The target is an Fe2OG dioxygenase domain-containing protein from Pseudomonadota, possibly shown as a single domain. Proteins of this family typically use iron and 2-oxoglutarate to oxidise their substrates. The binder is a nanobody of 120 residues, and both chains are numbered sequentially from their first residue.

Target sequence: MADALRRVGDGGATSLALLPADALAPLLAEARALPYRPAKPVVGQGDAAVHQDFDLTTEIPPGGALMALSWALNELIGAALADMRSPPLPGGFEINDYIVQRYRAGCAGMSPHRDHIRYTGLVAIVMLGGAGRFLVCDDRAGANEREIPTRPGDLLLMRAPGFQGRGDRPFHAVRDITADRYIIGLRHDARPERWTA

Starting nanobody: EVQLVESGGGLVQPGGSLRLSCAASGFTIINRAMAWFRQAPGKEREFVAESLNGRITDYGASVVGRFTMSRDDSKNTVYLQMNSLRAEDTAVYYCAADREGREVDAYDYWGQGTLVTVSS

Modelled complex:
């Protein structure tokens, strides 16, 4: 974990093996059963529009395997941060936002974009099943595109605003979906209303 | 009837400074991503700056260190302070806002733009 966090600092995004195959079965079974809706195919306008061809849900069973994974990953990240000499998030990290996405085989995927600026610190994506390419790039046109390899059971980590005191985050896209791709996105939503007692 | 109205554009010499304003109406900028983009003649729109609040701000590589985005929530207004201006900064500058609940850096609302010309 600590080495992956250093690689995020250097390159903006990286992946690592997280889960063995036998840990994936209950997670994928839960993900397959969720109440998906289609993403809006175009959000925003003009040159800043994002094209989306996937299904999504934010309704995650609170006592299920996906939520247990999210808590375990948060503990793992927290432990790694506490053990680092110069942690990129000295105040720690809390996962408080969850999204599950399903990319059907042959769909167009997702055009180059950045995550919303309210998602701060770190963005974590766990590959639950299927096949597709996760690509980082320099801009919304997809310049200097490079793949971050991801297989079922891999964790992908991306820099978000506040990581190492920086404001930037990488552009990325999803393409070449050859088998139904399931992922869970785990984030920290920094909206002020989440801080009220 | 969401509106974004930019102002403060004009002619300025290289090395000079200019401050742009964007007044929002029909929504509150509190908890909205607000952004500045620019478009030079014959080019695509380029990201300039983005802010969620006064603490979470990002800048395009071509302007970082020279431009500062700020906001005044009580006036429902965002600003772009542009210093050390160069000929390459000549463009129409657009204010943009997201729609509530967006999960990506997509902007639904745009102003009409204000022209900045950097010329001797």
């Amino acid at each position: 974990m600590a080495d992956a966090l250093r690689r995020v600092g250097d390159g903006g995004a990286t992946s690592l093996a997280l889960l063995p195959a036998d840990a994936l079965a209950p997670l994928l079974a839960e993900a397959r059963a969720l109440p998906y809706r289609p993403a809006k195919p175009v959000v925003g306008q003009g040159d800043a529009a994002v094209h989306q061809d996937f299904d999504l849900t934010t309704e995650i069973p609170p006592g299920g395997a996906l939520m247990a994974l999210s808590w375990a990953l948060n503990e793992l990240i927290g432990a790694a941060l506490a053990d680092m000499r110069s942690p990129p998030l000295p105040g720690g990290f809390e996962i408080n936002d969850y999204i599950v996405q399903r990319y059907r085989a042959g769909c167009a995927g997702m055009s180059p974009h950045r995550d919303h600026i309210r998602y701060t610190g770190l963005v974590a994506i766990v590959m639950l099943g299927g096949a597709g390419r996760f690509l980082v790039c320099d801009d919304r046109a997809g310049a200097n595109e490079r793949e971050i390899p991801t297989r079922p059971g891999d964790l992908l980590l991306m820099r978000a605003p506040g990581f190492q005191g920086r404001g930037d985050r990488p552009f990325h896209a999803v393409r070449d979906i050859t088998a139904d791709r399931y992922i869970i996105g785990l984030r920290h939503d920094a909206r002020p209303e989440r801080w009220t007692a | 009837e969401v509106q974004l109205v930019e102002s403060g554009g004009g002619l300025v010499q290289p090395g000079g400074s200019l401050r742009l304003s964007c007044a929002a109406s029909g929504f509150t900028i509190i908890n909205r991503a607000m952004a500045w983009f620019r478009q030079a003649p014959g080019k695509e729109r380029e990201f300039v700056a983005e802010s969620l609040n006064g603490r979470i701000t990002d800048y395009g590589a071509s302007v970082v260190g020279r431009f500062t985005m700020s906001r005044d929530d009580s006036k429902n207004t965002v600003y772009l302070q542009m210093n050390s201006l160069r000929a390459e900064d000549t463009a129409v500058y657009y204010c943009a806002a997201d729609r509530e609940g967006r999960e990506v850096d997509a902007y639904d609302y745009w102003g009409q733009g204000t022209l900045v010309t950097v010329s001797s």

The site on the target is built mostly from loops: one around Lys40 to Gln52, one from Met110 to Thr120, and shorter stretches around Arg140, Gly167 to Phe171 and Arg191. It is rich in positive charge, notably Arg114, Arg118, Arg140 and Arg169, with small hydrophobic patches at Val43, Val50 and Ile117. In the starting nanobody, CDR3 supplies most of the contacts, CDR2 reaches Arg114, Arg169 and Ile117, and framework residues Arg45, Phe47 and Trp110 add to the edge.

All structures and binding outcomes here are computed; none has been measured. Each candidate is compared with the current lead, which at first is the starting nanobody.

### Candidate 1

The replacements are Thr57→Ser and Asp58→Tyr in CDR2, with Glu103→Val and Asp108→Leu in CDR3. Together they are predicted to weaken binding greatly, so the current lead stays. In the lead, Asp58 forms salt bridges with the target's Arg114 and Arg169, Glu103 pairs with Arg187, and Asp108 hydrogen-bonds to the Gly44 backbone; Thr57 makes only slight contact. The candidate has no reliable modelled placement, so its new contacts cannot be read. Losing three acidic groups beside a positive surface may contribute, but the replacements are not separated.

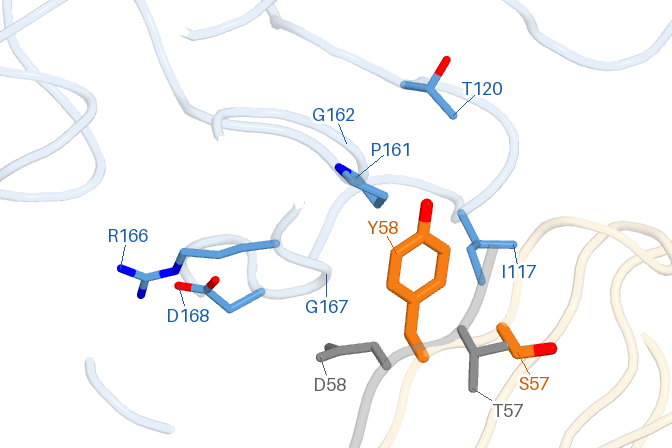
Close-up of Asp58→Tyr and Thr57→Ser near target residues Ile117, Gly167 and Asp168, with old side chains gray, new ones orange and the target's residues blue. In every panel, a dashed line is a polar contact in that particular model; some don't hold up in repeat predictions, and the text doesn't count them.

### Candidate 2

Here Asp58→Pro joins three CDR3 replacements: Asp98→Ser, Arg102→Met and Asp108→Val. The combination ranks lower in silico, and the lead is unchanged. Pro58 touches the target's Ile117 and Gly167 but has no salt bridge to Arg114 or Arg169. Ser98 loses the hydrogen bond to His116, and Val108 keeps only its backbone bond to Gln45. Met102 removes a positive charge near Lys40, yet makes only light contacts. The likeliest cost is the lost polar contacts, though no single replacement can be blamed.

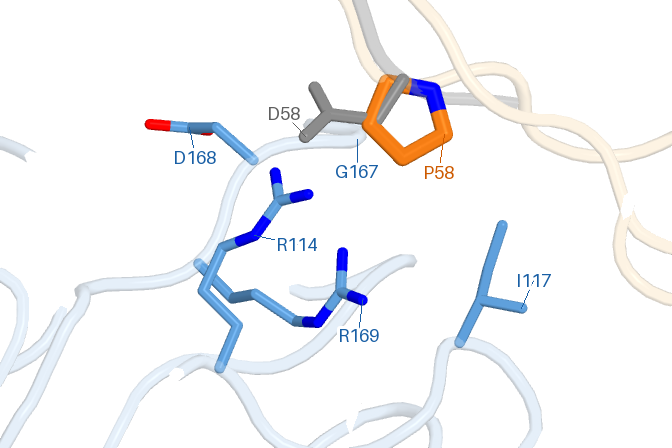
Close-up of Asp58→Pro, with target residues Arg114, Ile117, Gly167 and Arg169.

### Candidate 3

Asp108→Tyr, late in CDR3, is the only replacement. Predicted binding is weaker, and the current lead remains. Asp108 bonds to the target's Gly44 backbone through its side chain and to Gln45 through its own backbone. Tyr108 keeps the first bond and packs against Val43 and Gly44, but loses the second. Backbone bonds from binder residues Arg45 and Arg102 also disappear. The larger ring may disturb this closely fitted edge.

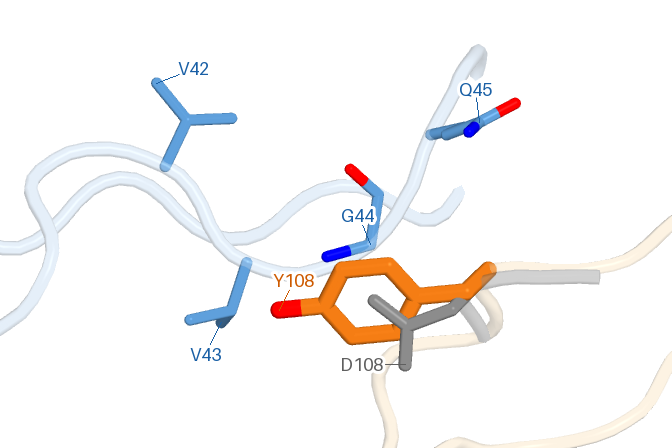
Close-up of Asp108→Tyr beside target residues Val43, Gly44 and Gln45.

### Candidate 4

This candidate combines Asn31→Glu and Ala33→Pro in CDR1, Asp58→Thr in CDR2 and Asp98→Glu in CDR3. It underperforms the lead in silico and is set aside. Glu98 keeps the hydrogen bond to the target's His116 and adds packing, while Pro33 packs on Ile117. Thr58, however, gives up the salt bridges to Arg114 and Arg169, and Glu103 now sits near the like-charged Asp97. Either change could matter; the set does not say which.

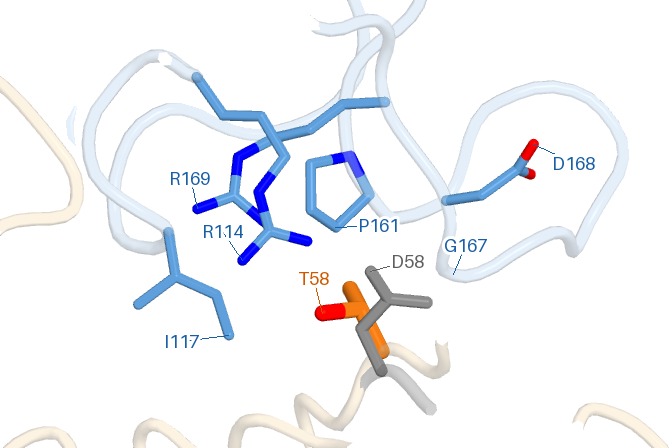
Close-up of Asp58→Thr, with target residues Arg114, Pro161, Gly167 and Arg169.

### Candidate 5

Asp58→Asn stands alone in CDR2. The predicted effect is neutral, and the lead is kept. Asn58 loses the salt bridges to the target's Arg114 and Arg169, but still packs on Gly167 and Asp168, and its side chain hydrogen-bonds to the Asp168 backbone. Similar size and retained polarity probably make up for the missing charge.

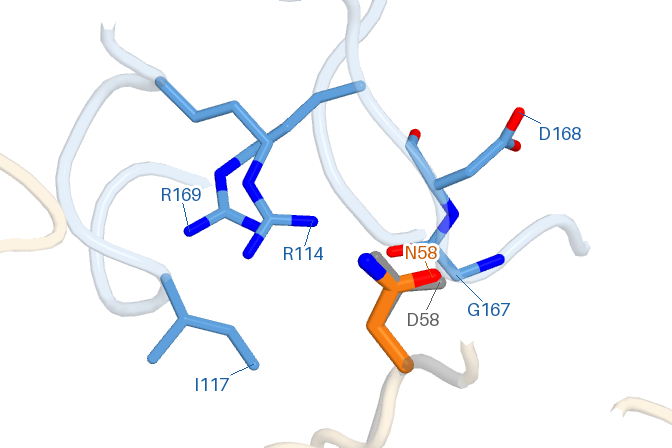
Close-up of Asp58→Asn, with target residues Arg114, Gly167, Asp168 and Arg169.

### Candidate 6

Ala33→Ile in CDR1 is combined with Asp98→Asn, Gly101→Asp and Val104→Arg in CDR3. The predicted effect is strongly negative, so the lead holds. Val104 packs on the target's Val50 and His113. Arg104 instead pairs with Asp115 and bonds to Gln52, but lies near the positive Arg187. Asn98 loses the His116 hydrogen bond, and Ile33 gains packing. Placing a charge where a hydrophobic side chain sat is a plausible cost, but the other replacements blur the cause.

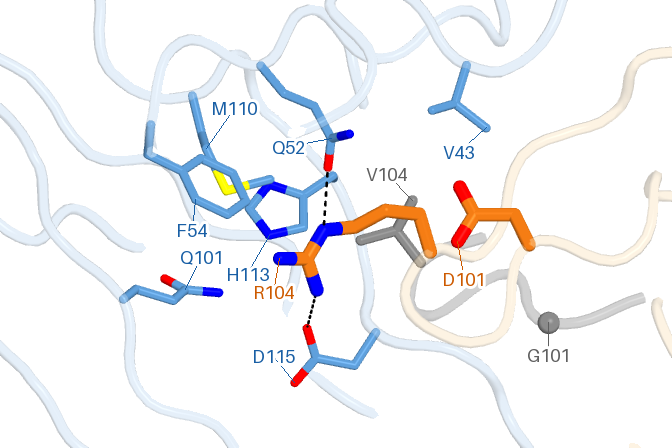
Close-up of Val104→Arg and Gly101→Asp, with target residues Gln52, His113 and Asp115.

### Candidate 7

Asp105→Val is made alone, in the middle of the CDR3 contact. Binding is predicted to be far weaker, and the lead does not change. Asp105 forms salt bridges with the target's Arg114 and Arg140, a side-chain bond to the Arg114 backbone, and backbone bonds to both arginines. With Val105 the model finds no dependable placement. Valine cannot replace the negative charge, which probably explains much of the loss.

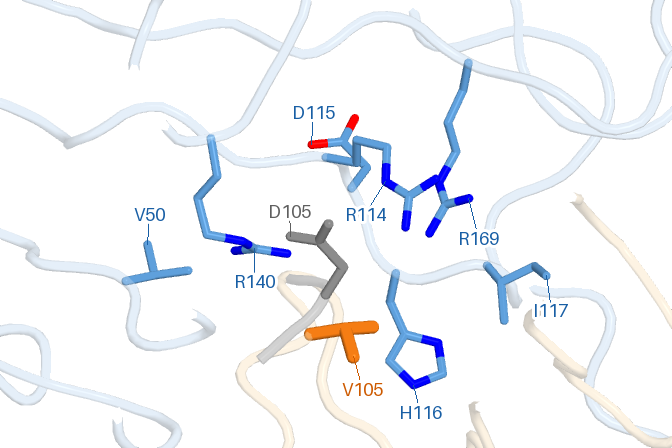
Asp105→Val laid onto the earlier design's pose, near target residues Arg114 and Arg140.

### Candidate 8

The same position now takes Asp105→Tyr, again alone. This candidate ranks far lower, leaving the lead in place. Once more, no trustworthy placement emerges. Tyrosine has a polar hydroxyl but no negative charge for the target's Arg114 and Arg140, and it is much bulkier. Together with the valine result, this suggests that the acid itself matters.

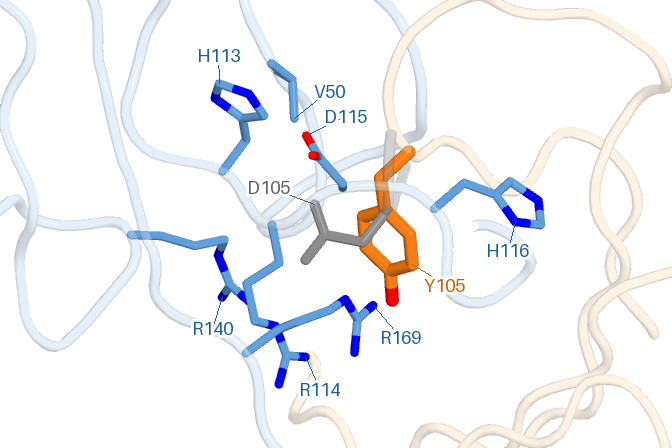
Close-up of Asp105→Tyr, with target residues Arg114, His116 and Arg140.

### Candidate 9

Leu52→Ile and Asp58→Pro in CDR2 accompany Asp98→Leu and Val104→Ala in CDR3. In silico, the group falls far behind the current lead, which is retained. The lead's Leu52 packs on the target's Arg118, Asp58 pairs with Arg114 and Arg169, Asp98 bonds to His116, and Val104 fills space by Val50 and His113. The candidate's own placement is unreliable. Lost polarity at 58 and 98 may contribute, but the effects cannot be separated.

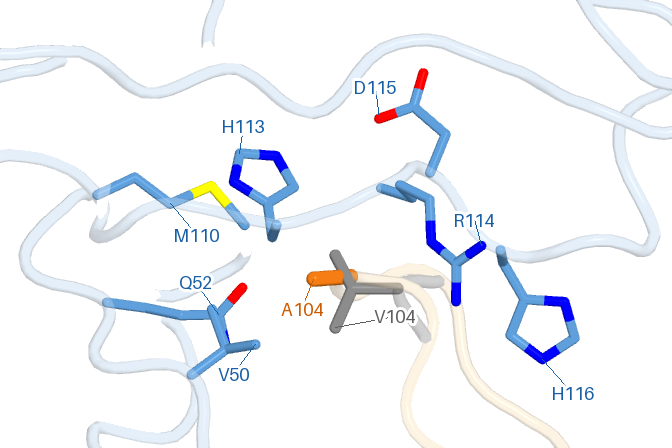
Close-up of Val104→Ala, with target residues Val50, Met110 and His113.

### Candidate 10

Arg102→Gln is a single replacement in CDR3. It is predicted to strengthen binding and becomes the current lead. Arg102 packs on the target's Val43 but sits near the like-charged Lys40. Gln102 keeps that packing and the backbone bond to Arg118, and also packs on His116. Nearby, Glu103 gains a salt bridge with Arg118 and a bond to Tyr119. Relief of charge repulsion is the simplest explanation.

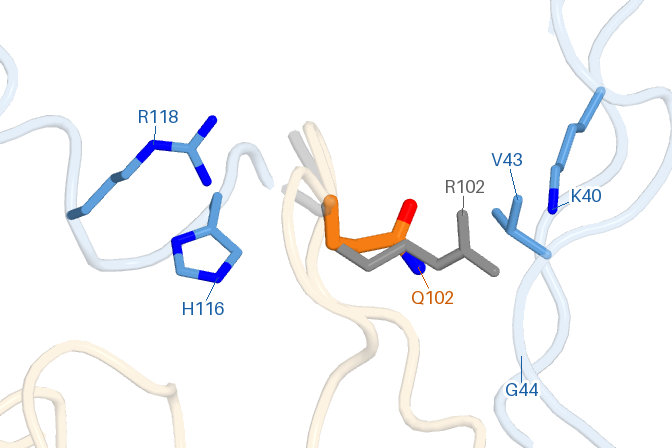
Close-up of Arg102→Gln, with target residues Lys40, Val43, His116 and Arg118.

### Candidate 11

On the new lead, Glu103→Leu is tried alone. Predicted binding is essentially unchanged, and the lead stays. Glu103 has salt bridges with the target's Arg118 and Arg187 and a bond to Tyr119; Leu103 keeps only the backbone pairing with His116. The polar contacts therefore seem to add little net benefit, perhaps because burying a charge has its own cost.

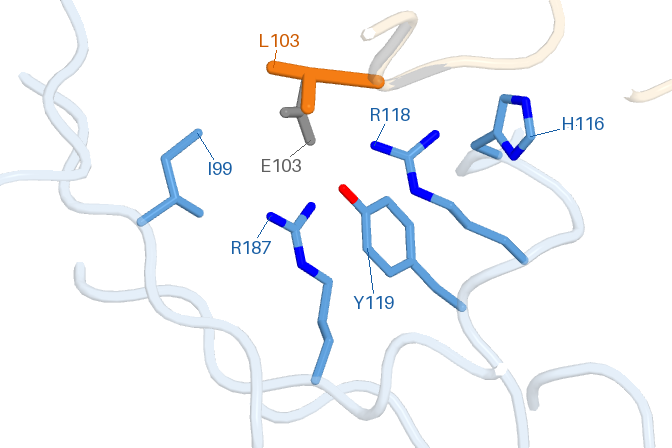
Close-up of Glu103→Leu, with target residues His116, Arg118, Tyr119 and Arg187.

### Candidate 12

Four replacements come together: Thr28→Tyr in CDR1, Glu50→Lys and Ile56→Asp in CDR2, and Ala106→Val in CDR3. They are predicted to weaken binding severely, and the lead is untouched. Glu50 pairs with the target's Arg114 and Arg169, Ile56 packs on Ile117 and Thr120, and Ala106 packs on Val43; Thr28 has no steady contact. No confident placement is modelled. Lysine facing two arginines should repel them, a likely but not isolated cause.

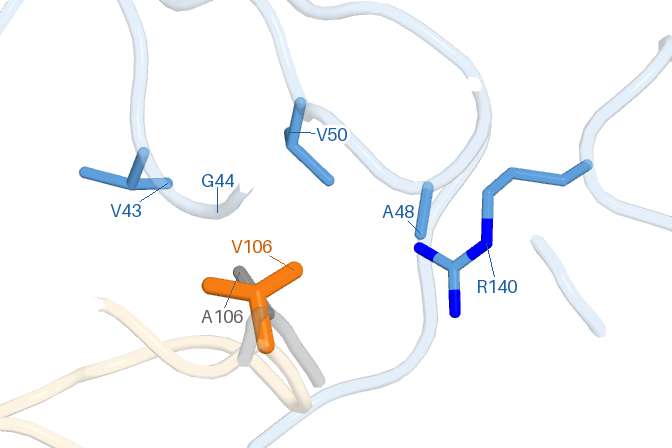
Close-up of Ala106→Val, with target residues Val43, Ala48 and Val50.

### Candidate 13

Glu100→Leu, in CDR3, is made by itself. It ranks far lower, so the lead persists. Neither side chain has a steady contact with the target, although Asp58 loses its packing and side-chain bond at Asp168. Those losses seem too small to account for so large a drop, which remains unexplained.

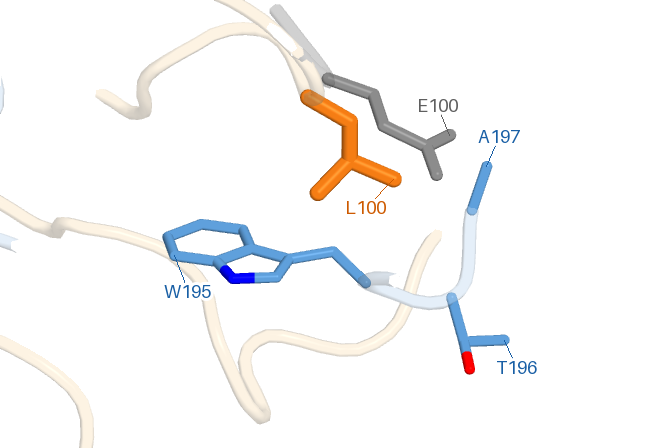
Close-up of Glu100→Leu, with target residues Trp195, Thr196 and Ala197.

### Candidate 14

Ala33→Val, Ser51→Thr, Gly101→Ser and Asp108→Glu span all three CDRs. Predicted binding is weaker, and the lead is not replaced. Glu108 preserves both of Asp108's bonds, to the target's Gly44 and Gln45, and adds packing. Val33 also packs more, on His116 and Ile117. Against this, Asn31 loses packing on Arg191 and Gln102 loses packing on His116. The contacts do not clearly explain the result.

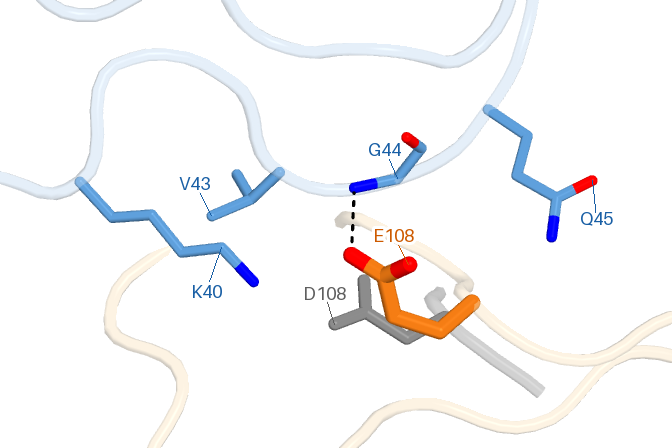
Close-up of Asp108→Glu, with target residues Val43, Gly44 and Gln45.

### Candidate 15

Thr57→Lys in CDR2 joins Asp98→Glu, Glu100→Leu and Glu103→Leu in CDR3. The set outperforms the lead in silico and takes its place. Glu98 keeps its bond to the target's His116, packs on it and gains a salt bridge with Arg191. Leu103 trades its polar contacts for packing on Ile99, while Lys57 and Leu100 make only light contact. The longer acid reaching Arg191 may help, but credit belongs to the combination: Glu100→Leu alone was strongly unfavorable, and Glu103→Leu alone neutral.

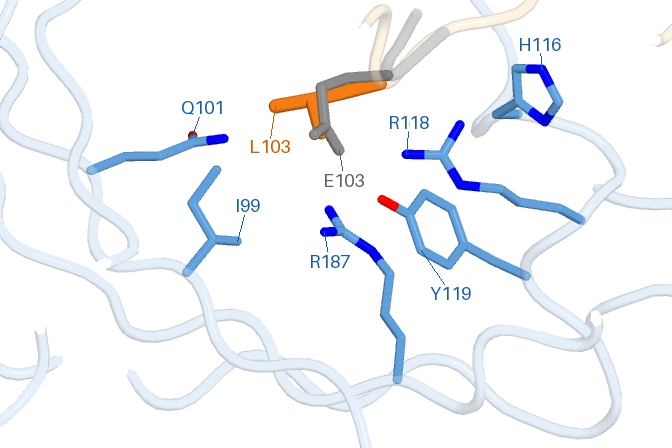
Close-up of Glu103→Leu, with target residues Ile99, His116, Tyr119 and Arg187.

### Candidate 16

The replacements are Ala33→Leu in CDR1, Asp58→Phe in CDR2, and Leu103→Ile and Val104→Leu in CDR3. The predicted effect is strongly negative, and the lead stands. Leu104 packs on more of the target, including Val43 and Met110, but Phe58 lacks the salt bridges to Arg114 and Arg169, and Glu98 loses its pairing with Arg191. Added bulk may be crowding the interface; which replacement matters most is unknown.

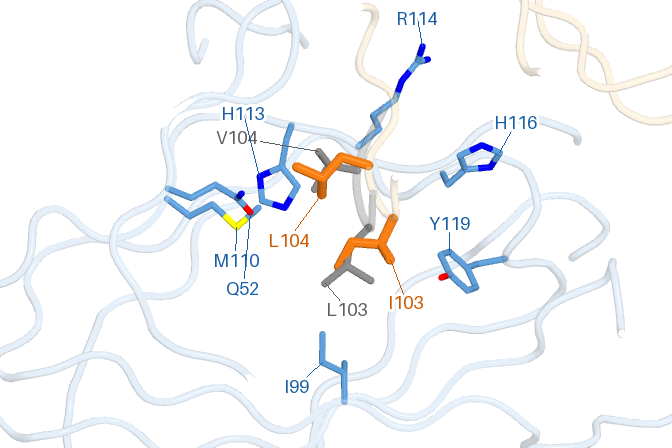
Close-up of Val104→Leu and Leu103→Ile, with target residues Ile99, Met110, His113 and Tyr119.

### Candidate 17

Ser51→Gly is a lone replacement in CDR2. It ranks level with the lead, which is kept. Both residues touch the target's Ile117 only lightly, so removing a small side chain has little to disturb. A few new contacts elsewhere bring no predicted gain.

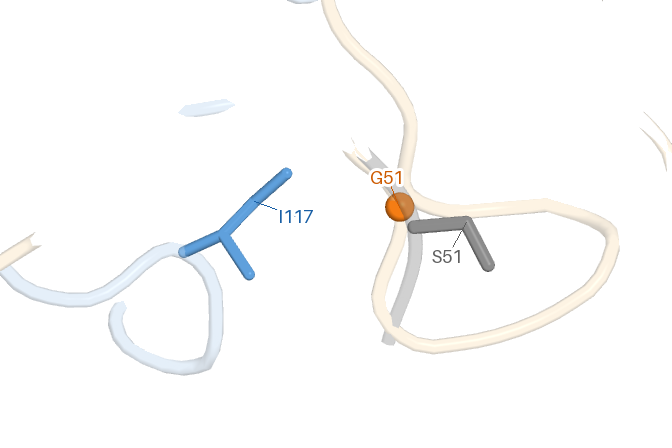
Close-up of Ser51→Gly beside target residue Ile117.

### The final design

The best design is the lead from candidate 15. It carries Thr57→Lys, Asp98→Glu, Glu100→Leu, Arg102→Gln and Glu103→Leu, and its predicted binding is far stronger than that of the starting nanobody.

Final nanobody: EVQLVESGGGLVQPGGSLRLSCAASGFTIINRAMAWFRQAPGKEREFVAESLNGRIKDYGASVVGRFTMSRDDSKNTVYLQMNSLRAEDTAVYYCAAERLGQLVDAYDYWGQGTLVTVSS

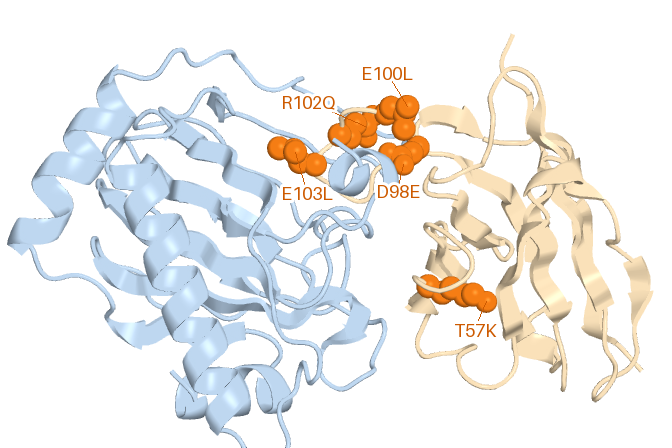
The whole final complex, with the target pale blue, the nanobody pale orange and the side chains that differ from the start shown as orange spheres.

### What this target wants from a binder

The predictions favor acidic side chains facing the target's arginines, above all Asp105, where both single replacements cost a great deal. Position 58 accepts Asp or Asn; Tyr, Pro, Thr and Phe appear only in weaker groups. Glu50 probably also needs its negative charge, though Lys was tried only in company. At 98, an acid is favored, with Glu present in both a weaker group and the final design.

Position 102 favors uncharged, polar Gln over Arg near the target's Lys40. Position 103 does not need its charge, since Leu matches Glu there. Asp108 suits the Gly44–Gln45 edge better than Tyr does. Val104 is best left as a mid-sized hydrophobic residue, and Ala33 left small, but these two lessons rest on grouped replacements. Position 51 tolerates Ser or Gly.

The predictions advise against extra positive charge beside Lys40 or the arginines, and against bulk at 105 or 108. They also warn that effects depend on context: Leu100 is costly alone, yet belongs to the best combination.